Interviewer: One tyrosine on a strand of the target is surrounded by framework residues of the nanobody. The target is a cysteine-rich CPCC domain-containing protein from Caulobacter.

Target sequence: MACACCGYVGLVERGSYEICRICFWEDDPFQFANPTCCGGANPPSLVEAQRSYAEHGVGELRFASNVRKVRWTDRKDRAWRPFEDGDHISTGTLADFDGVPYWMRNR

Starting nanobody: EVQLVESGGGLVQAGGSLGLSCSASGLTLGPYSTGWYRQAPGKQREFVARIYSDGSTEYADTVKGRFTISRDNAKNTVYLQMNSLKPEDTAVYYCSSFDVSGGQYWGQGTLVTVSS

This is the structural model for those sequences.
Amino acid sequence: MACACCGYVGLVERGSYEICRICFWEDDPFQFANPTCCGGANPPSLVEAQRSYAEHGVGELRFASNVRKVRWTDRKDRAWRPFEDGDHISTGTLADFDGVPYWMRNR
Amino acid sequence: EVQLVESGGGLVQAGGSLGLSCSASGLTLGPYSTGWYRQAPGKQREFVARIYSDGSTEYADTVKGRFTISRDNAKNTVYLQMNSLKPEDTAVYYCSSFDVSGGQYWGQGTLVTVSS
Repeated sequence: MACACCGYVGLVERGSYEICRICFWEDDPFQFANPTCCGGANPPSLVEAQRSYAEHGVGELRFASNVRKVRWTDRKDRAWRPFEDGDHISTGTLADFDGVPYWMRNR
Repeated sequence: EVQLVESGGGLVQAGGSLGLSCSASGLTLGPYSTGWYRQAPGKQREFVARIYSDGSTEYADTVKGRFTISRDNAKNTVYLQMNSLKPEDTAVYYCSSFDVSGGQYWGQGTLVTVSS
């Protein structure tokens, strides 16, 4: 399954708290369902971590020595994309985890 | 060969306190992060607390101010002190840690039941 932070396929199960070796994002089902929320297993929100990965190659700078470089054998999920304004949950309530990625949902 | 063993679970009244321990063999906890997670019946496993190698900590919002994670490197053990317990805290509590190669390890869990 694709890591929500970097889009590379490497997770065994969605929402199992597995740490991605490429970006070092921890797959917290709460932050997966609520991409703009901090306060889970990762101090930054998913959106913040995606921005950091795009800019620095790691979900959080303090883990720069823990990540590995992307190799030619790594597969990025073609459907994955960074979180966008159209994906925002605008109700002011937190979403429940259902395992469905925001990038697979209709807007 | 790597084994994480949780202990200290049990039945406790609402408002009470309970301390959990996660002891490791085959893995030294200090250089890595170790976290506590919990799973209530019929619910998704959720993050509770984490302690990093530098001693810094993170907590889920639902437990902040009530739970404290700590580590004793001499005993190779991570603790979770749970105060002001609520029925909602009823769950199986797991510890998890990572090795230098990024391997992830889980304990078998310890049951905490908070009665109202």

How is that tyrosine held?

Designer: The structures here come from models, and every effect on binding is predicted from them, not measured. Numbering each chain sequentially, without an antibody scheme, the tyrosine is target Y17. Binder Y37, R45, F47 and W106 lie against it, and binder Q104 hydrogen-bonds to its backbone. Nearby, target E26 pairs with binder Y37 and R50. Each variant is compared with the baseline, the best design so far.

Interviewer: What does Q104M do in CDR3?

Designer: It is predicted to weaken binding. Methionine cannot supply glutamine's hydrogen bond to the target's Y17 backbone, which may be why the variant has no reliable placement on the target.

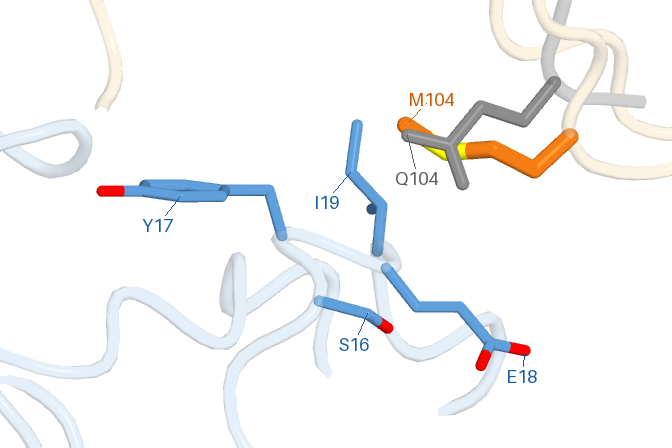
Q104M beside target S16, Y17, E18 and I19, with the old side chain gray, the new one orange and target residues blue. Each close-up shows one of several predicted models, with close polar atoms joined by dashes; the description keeps to bonds found in a majority of the models.

Interviewer: And F98I/Q104T, both in CDR3?

Designer: The modelled interface deteriorates, and the pose becomes uncertain. Binder F98 normally rests on target I19. Isoleucine offers less surface there, and threonine may be too short to reach the target's Y17 backbone, but the two effects cannot be separated.

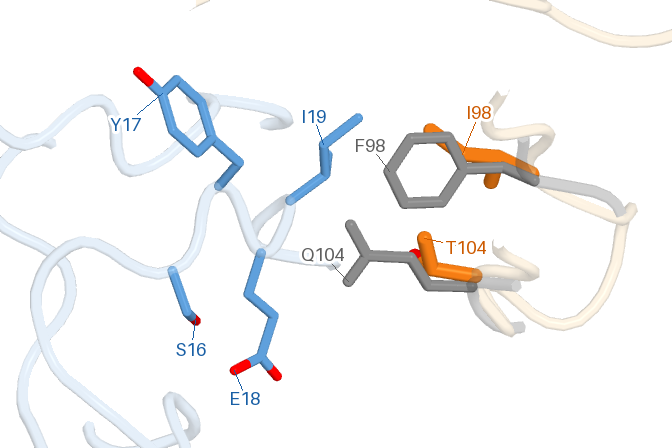
F98I/Q104T with target S16, Y17, E18 and I19.

Interviewer: What about Y52R in CDR2?

Designer: Predicted binding weakens. The binder's tyrosine lies against target R62 and F63 and hydrogen-bonds to R62. The variant has no dependable pose, plausibly because it trades an aromatic ring for a positive charge beside another arginine.

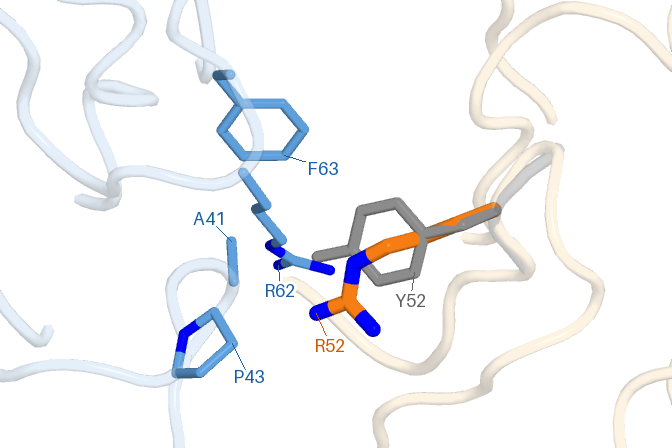
Y52R laid onto the earlier pose, near target P43, R62 and F63.

Interviewer: How does S101Y/Q104G fare in CDR3?

Designer: Binding is expected to weaken. In the baseline, the backbone of binder S101 bonds to target R21. This pair adds bulk there and removes the Q104 amide. That loss could be enough, though the pose is too uncertain to say.

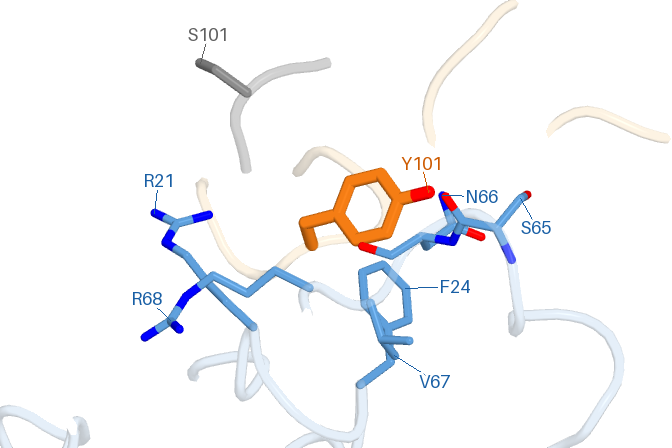
S101Y laid onto the earlier pose, near target R21, F24 and N66.

Interviewer: And F98E/G103Y in the same loop?

Designer: The modelled interface deteriorates, with no trustworthy placement. A charge replaces the ring covering hydrophobic target I19, and a large ring replaces a glycine that had no steady contact. Either could be responsible.

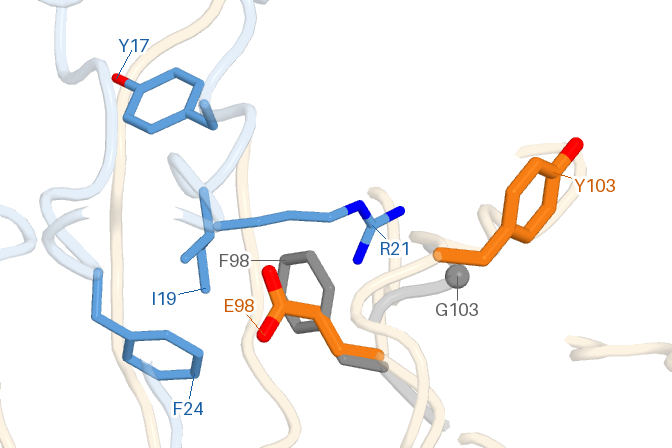
F98E/G103Y laid onto the earlier pose, near target I19, R21 and F24.

Interviewer: What happens with R50Y in CDR2?

Designer: It is predicted to weaken binding. Binder R50 forms a salt bridge with target E26, which neutral tyrosine cannot reproduce. Losing that attraction probably helps explain why the variant finds no convincing pose.

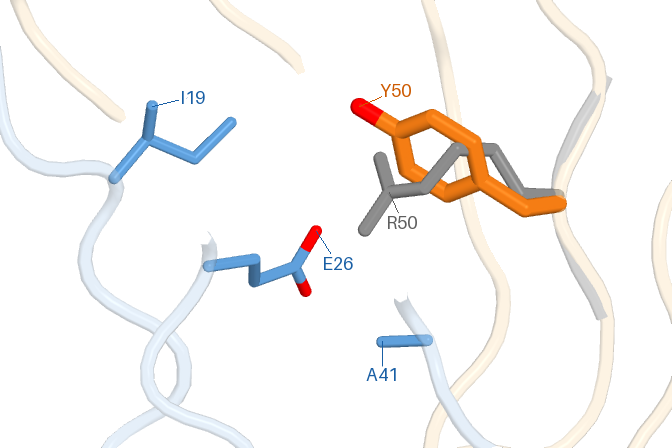
R50Y laid onto the earlier pose, near target I19, E26 and A41.

Interviewer: What about S33K in CDR1?

Designer: The modelled interface improves greatly, and this variant becomes the baseline. Serine had no steady contact, whereas lysine lays its hydrocarbon stem against target I19 and forms a salt bridge with E26. Binder R50 also gains a hydrogen bond to the target's A41 backbone. A long side chain with a positive tip seems well suited to a hydrophobic residue next to an acid.

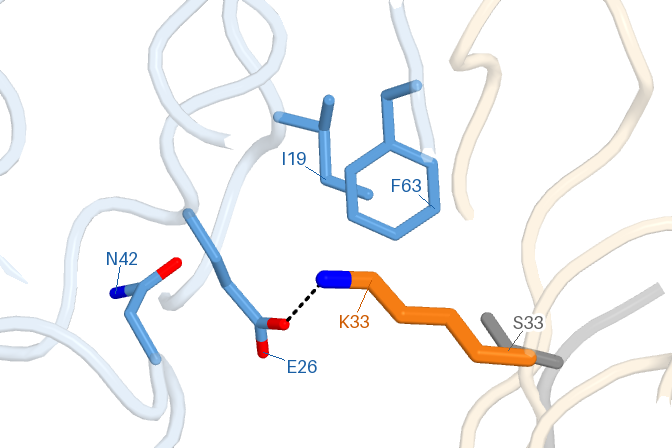
S33K with target I19, E26, N42 and F63.

Interviewer: With K33 in place, what does R50Y do?

Designer: Predicted binding weakens here too. This time the tyrosine has a defined position, touching target E26 and A41 and hydrogen-bonding to E26. That apparently does not repay the loss of arginine's salt bridge and its bond to the A41 backbone.

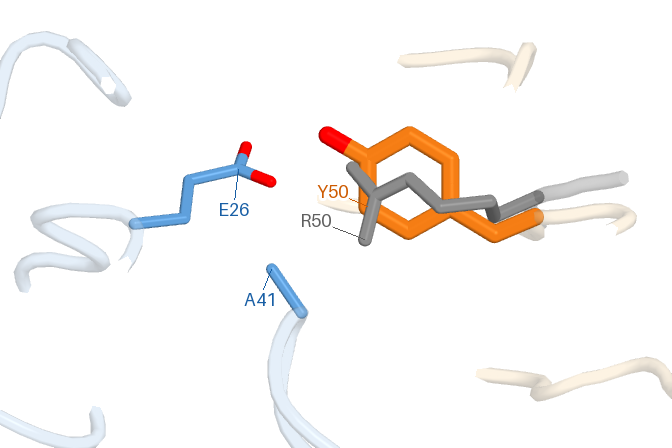
R50Y with target E26 and A41.

Interviewer: And Y52R on this baseline?

Designer: The modelled interface deteriorates sharply. The ring that sat against target R62 and F63 is gone, and no reliable pose remains. Even with binder K33 present, this patch appears to disfavor a positive charge in place of the ring.

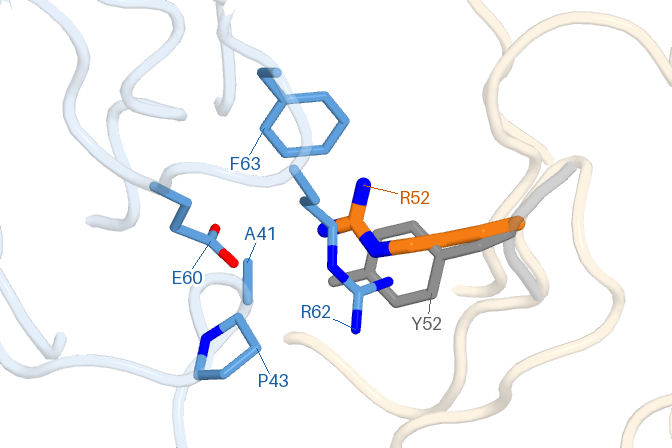
Y52R laid onto the earlier pose, near target P43, E60, R62 and F63.

Interviewer: How about Y32N/Q104H, spanning CDR1 and CDR3?

Designer: The pair is predicted to weaken binding. Binder Y32 leans on target N66 in this baseline, while asparagine makes no lasting contact. Histidine touches target E18 but lacks glutamine's bond to the Y17 backbone. Binder Q44 also loses target F97, and a new contact between binder R50 and target A41 seems insufficient compensation.

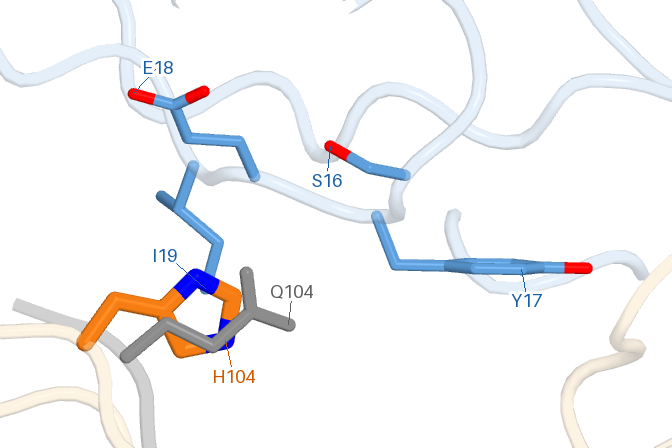
Q104H with target S16, Y17, E18 and I19.

Interviewer: What does R50Y/S101W do?

Designer: Expected binding is much weaker, and the pose is unresolved. The arginine that bonds to target E26 and A41 is removed, and a bulky ring arrives where the binder's backbone meets target R21. R50Y alone costs less, so tryptophan probably adds to the damage.

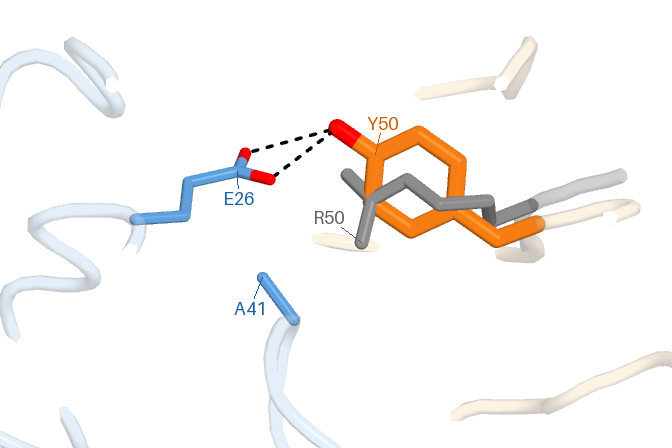
R50Y beside target E26 and A41.

Interviewer: And G103F in CDR3?

Designer: The modelled interface deteriorates. Glycine only grazes target R21, and phenylalanine finds no steady partner. The contacts do not explain much here, though the loop may accommodate a large ring poorly.

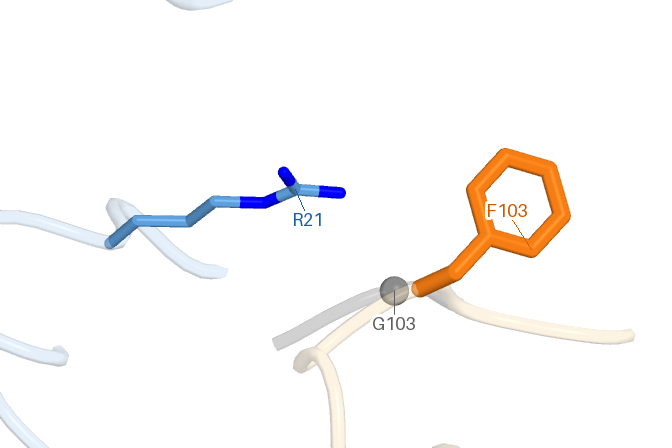
G103F with target R21.

Interviewer: What about Y52W/F98V?

Designer: Predicted binding is about unchanged, so the baseline stays. Tryptophan keeps target R62 and F63 and adds P43, while valine keeps target I19 and adds F24. However, binder K33 loses its contact with I19, and binder R50 loses its salt bridge to target E26. The gains and losses may cancel.

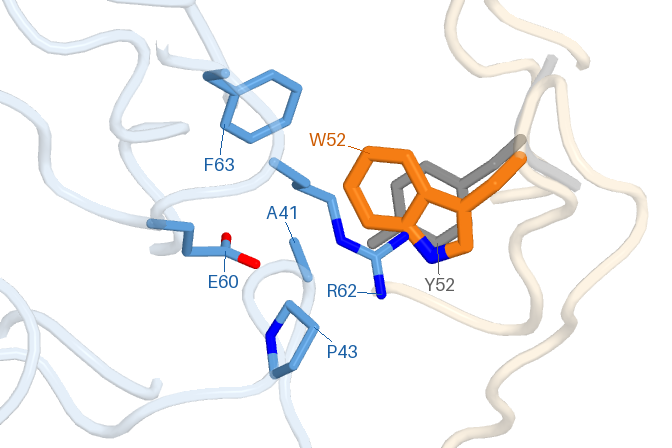
Y52W with target P43, R62 and F63.

Interviewer: How does Q104V fare?

Designer: It is predicted to weaken binding severely, leaving no credible pose. Short, branched valine has no side-chain donor for the target's Y17 backbone. Together with the methionine result, this suggests that the position needs glutamine's polar tip.

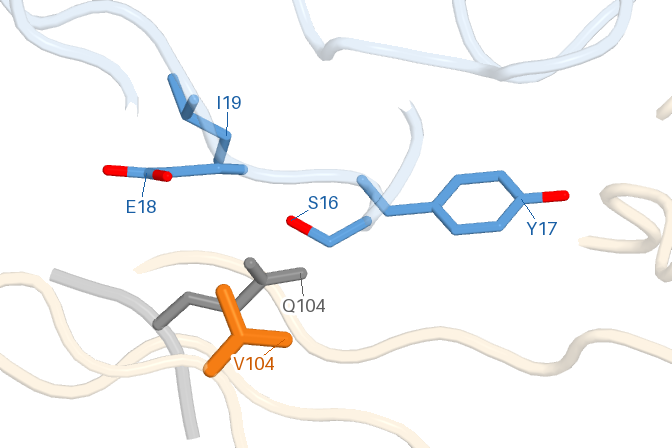
Q104V with target S16, Y17, E18 and I19.

Interviewer: And R50M/F98R?

Designer: The modelled interface comes out roughly level, and neither mutation is kept. Methionine only brushes target E26 and A41, giving up arginine's bonds. Binder R98 lies against target I19 and F24 and bonds to the I19 backbone, though it sits near the like charge of target R21. Binder Y52 gains contact with target P43 and a bond to the A41 backbone, and binder Q104 gains one to the I19 backbone. These additions may offset the loss of R50.

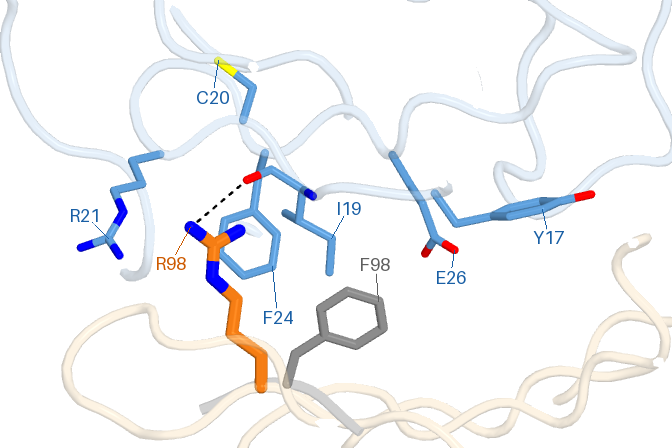
F98R with target I19, R21, F24 and E26.

Interviewer: What happens with S56Y/S101Y, in CDR2 and CDR3?

Designer: Predicted binding falls steeply, and the contacts do not show why. Binder position 56 still skims target R62, position 101 keeps its backbone bond to target R21, and binder R50 even gains contact with target A41. Neither tyrosine can be blamed individually.

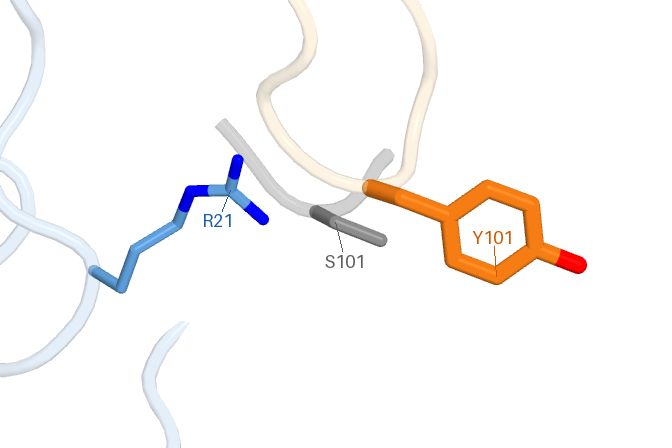
S101Y with target R21.

Interviewer: What about Y32F in CDR1?

Designer: It is predicted to strengthen binding, and it joins S33K in the baseline. Tyrosine rested on polar target N66, whereas phenylalanine settles against target F24 and F63. Removing the hydroxyl likely lets the ring fit this aromatic patch. Binder V100 also gains a backbone hydrogen bond to N66.

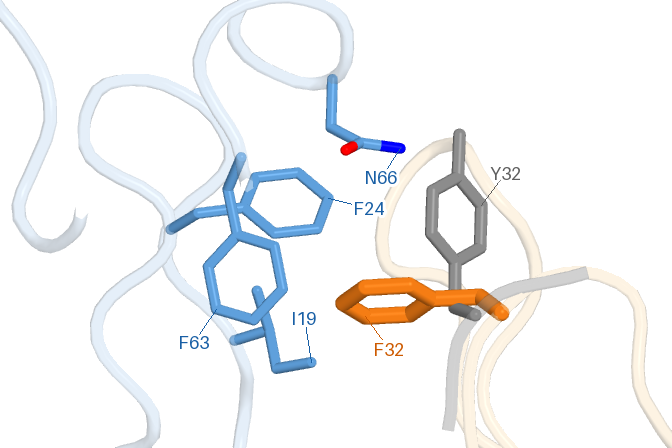
Y32F with target I19, F24, F63 and N66.

Interviewer: And F32Y/V100L?

Designer: The modelled interface deteriorates. The restored tyrosine leaves target F24 and F63 for N66, and leucine in CDR3 only just reaches N66, without valine's backbone bond. This fits a preference for phenylalanine at binder position 32, although leucine may contribute.

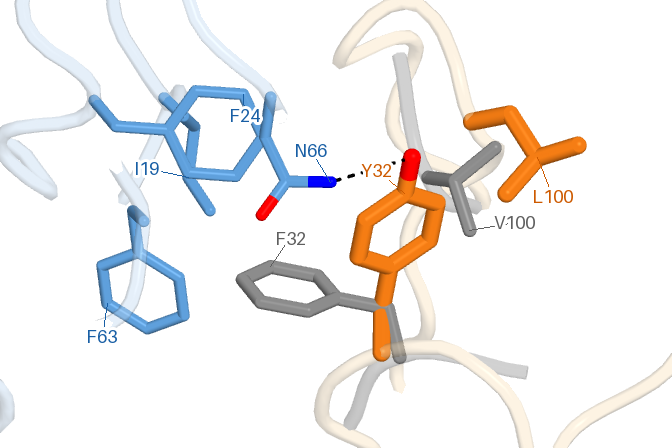
F32Y/V100L with target I19, F24, F63 and N66.

Interviewer: What does E58Y/G103N do, in CDR2 and CDR3?

Designer: The modelled interface improves, and both mutations are kept. Glutamate touched only target P43, but tyrosine spreads over G39, G40, N42 and P43 and hydrogen-bonds to the backbone of those glycines. Their lack of side chains probably lets the ring come close. Asparagine turns a glancing contact with target R21 into a hydrogen bond, while binder V100 loses its bond to target N66. No variant isolates either mutation, so the credit belongs to the pair.

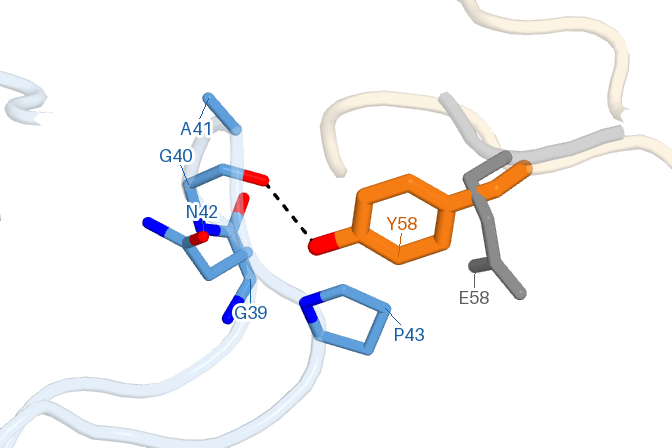
E58Y with target G39, G40, A41, N42 and P43.

Interviewer: Which design is best overall?

Designer: The one carrying Y32F/S33K/E58Y/G103N. It is predicted to bind far more strongly than the starting nanobody, and its interface is modelled with confidence.

Its sequence: EVQLVESGGGLVQAGGSLGLSCSASGLTLGPFKTGWYRQAPGKQREFVARIYSDGSTYYADTVKGRFTISRDNAKNTVYLQMNSLKPEDTAVYYCSSFDVSGNQYWGQGTLVTVSS

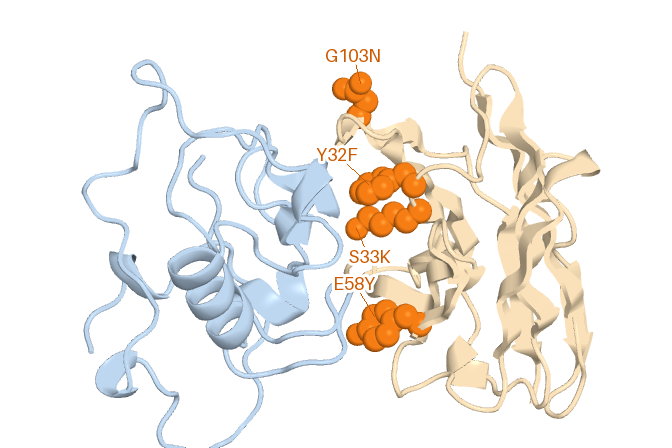
The whole final complex, with the target pale blue, the binder pale orange and side chains that differ from the start as orange spheres.

Interviewer: So what does this target want from a binder?

Designer: The predictions favor keeping the framework around target Y17, with binder Q104 bonding to its backbone and binder Q44 against target P29 and F97. Target E26 suits long, positive side chains, supplied by binder K33 and R50. The hydrophobic surface of target I19, F24 and F63 suits binder F98, F32 and Y52. As a pair, binder Y58 and N103 are favored for hydrogen bonding to the target's glycine loop and R21.

The predictions argue against replacing binder Q104, or placing arginine at 52, tyrosine at 50 or phenylalanine at 103. Large rings at binder position 101 also fare poorly, though they appear only alongside other mutations. Y52W/F98V and R50M/F98R merely break even, so new contacts look most useful when the salt bridges to target E26 stay intact.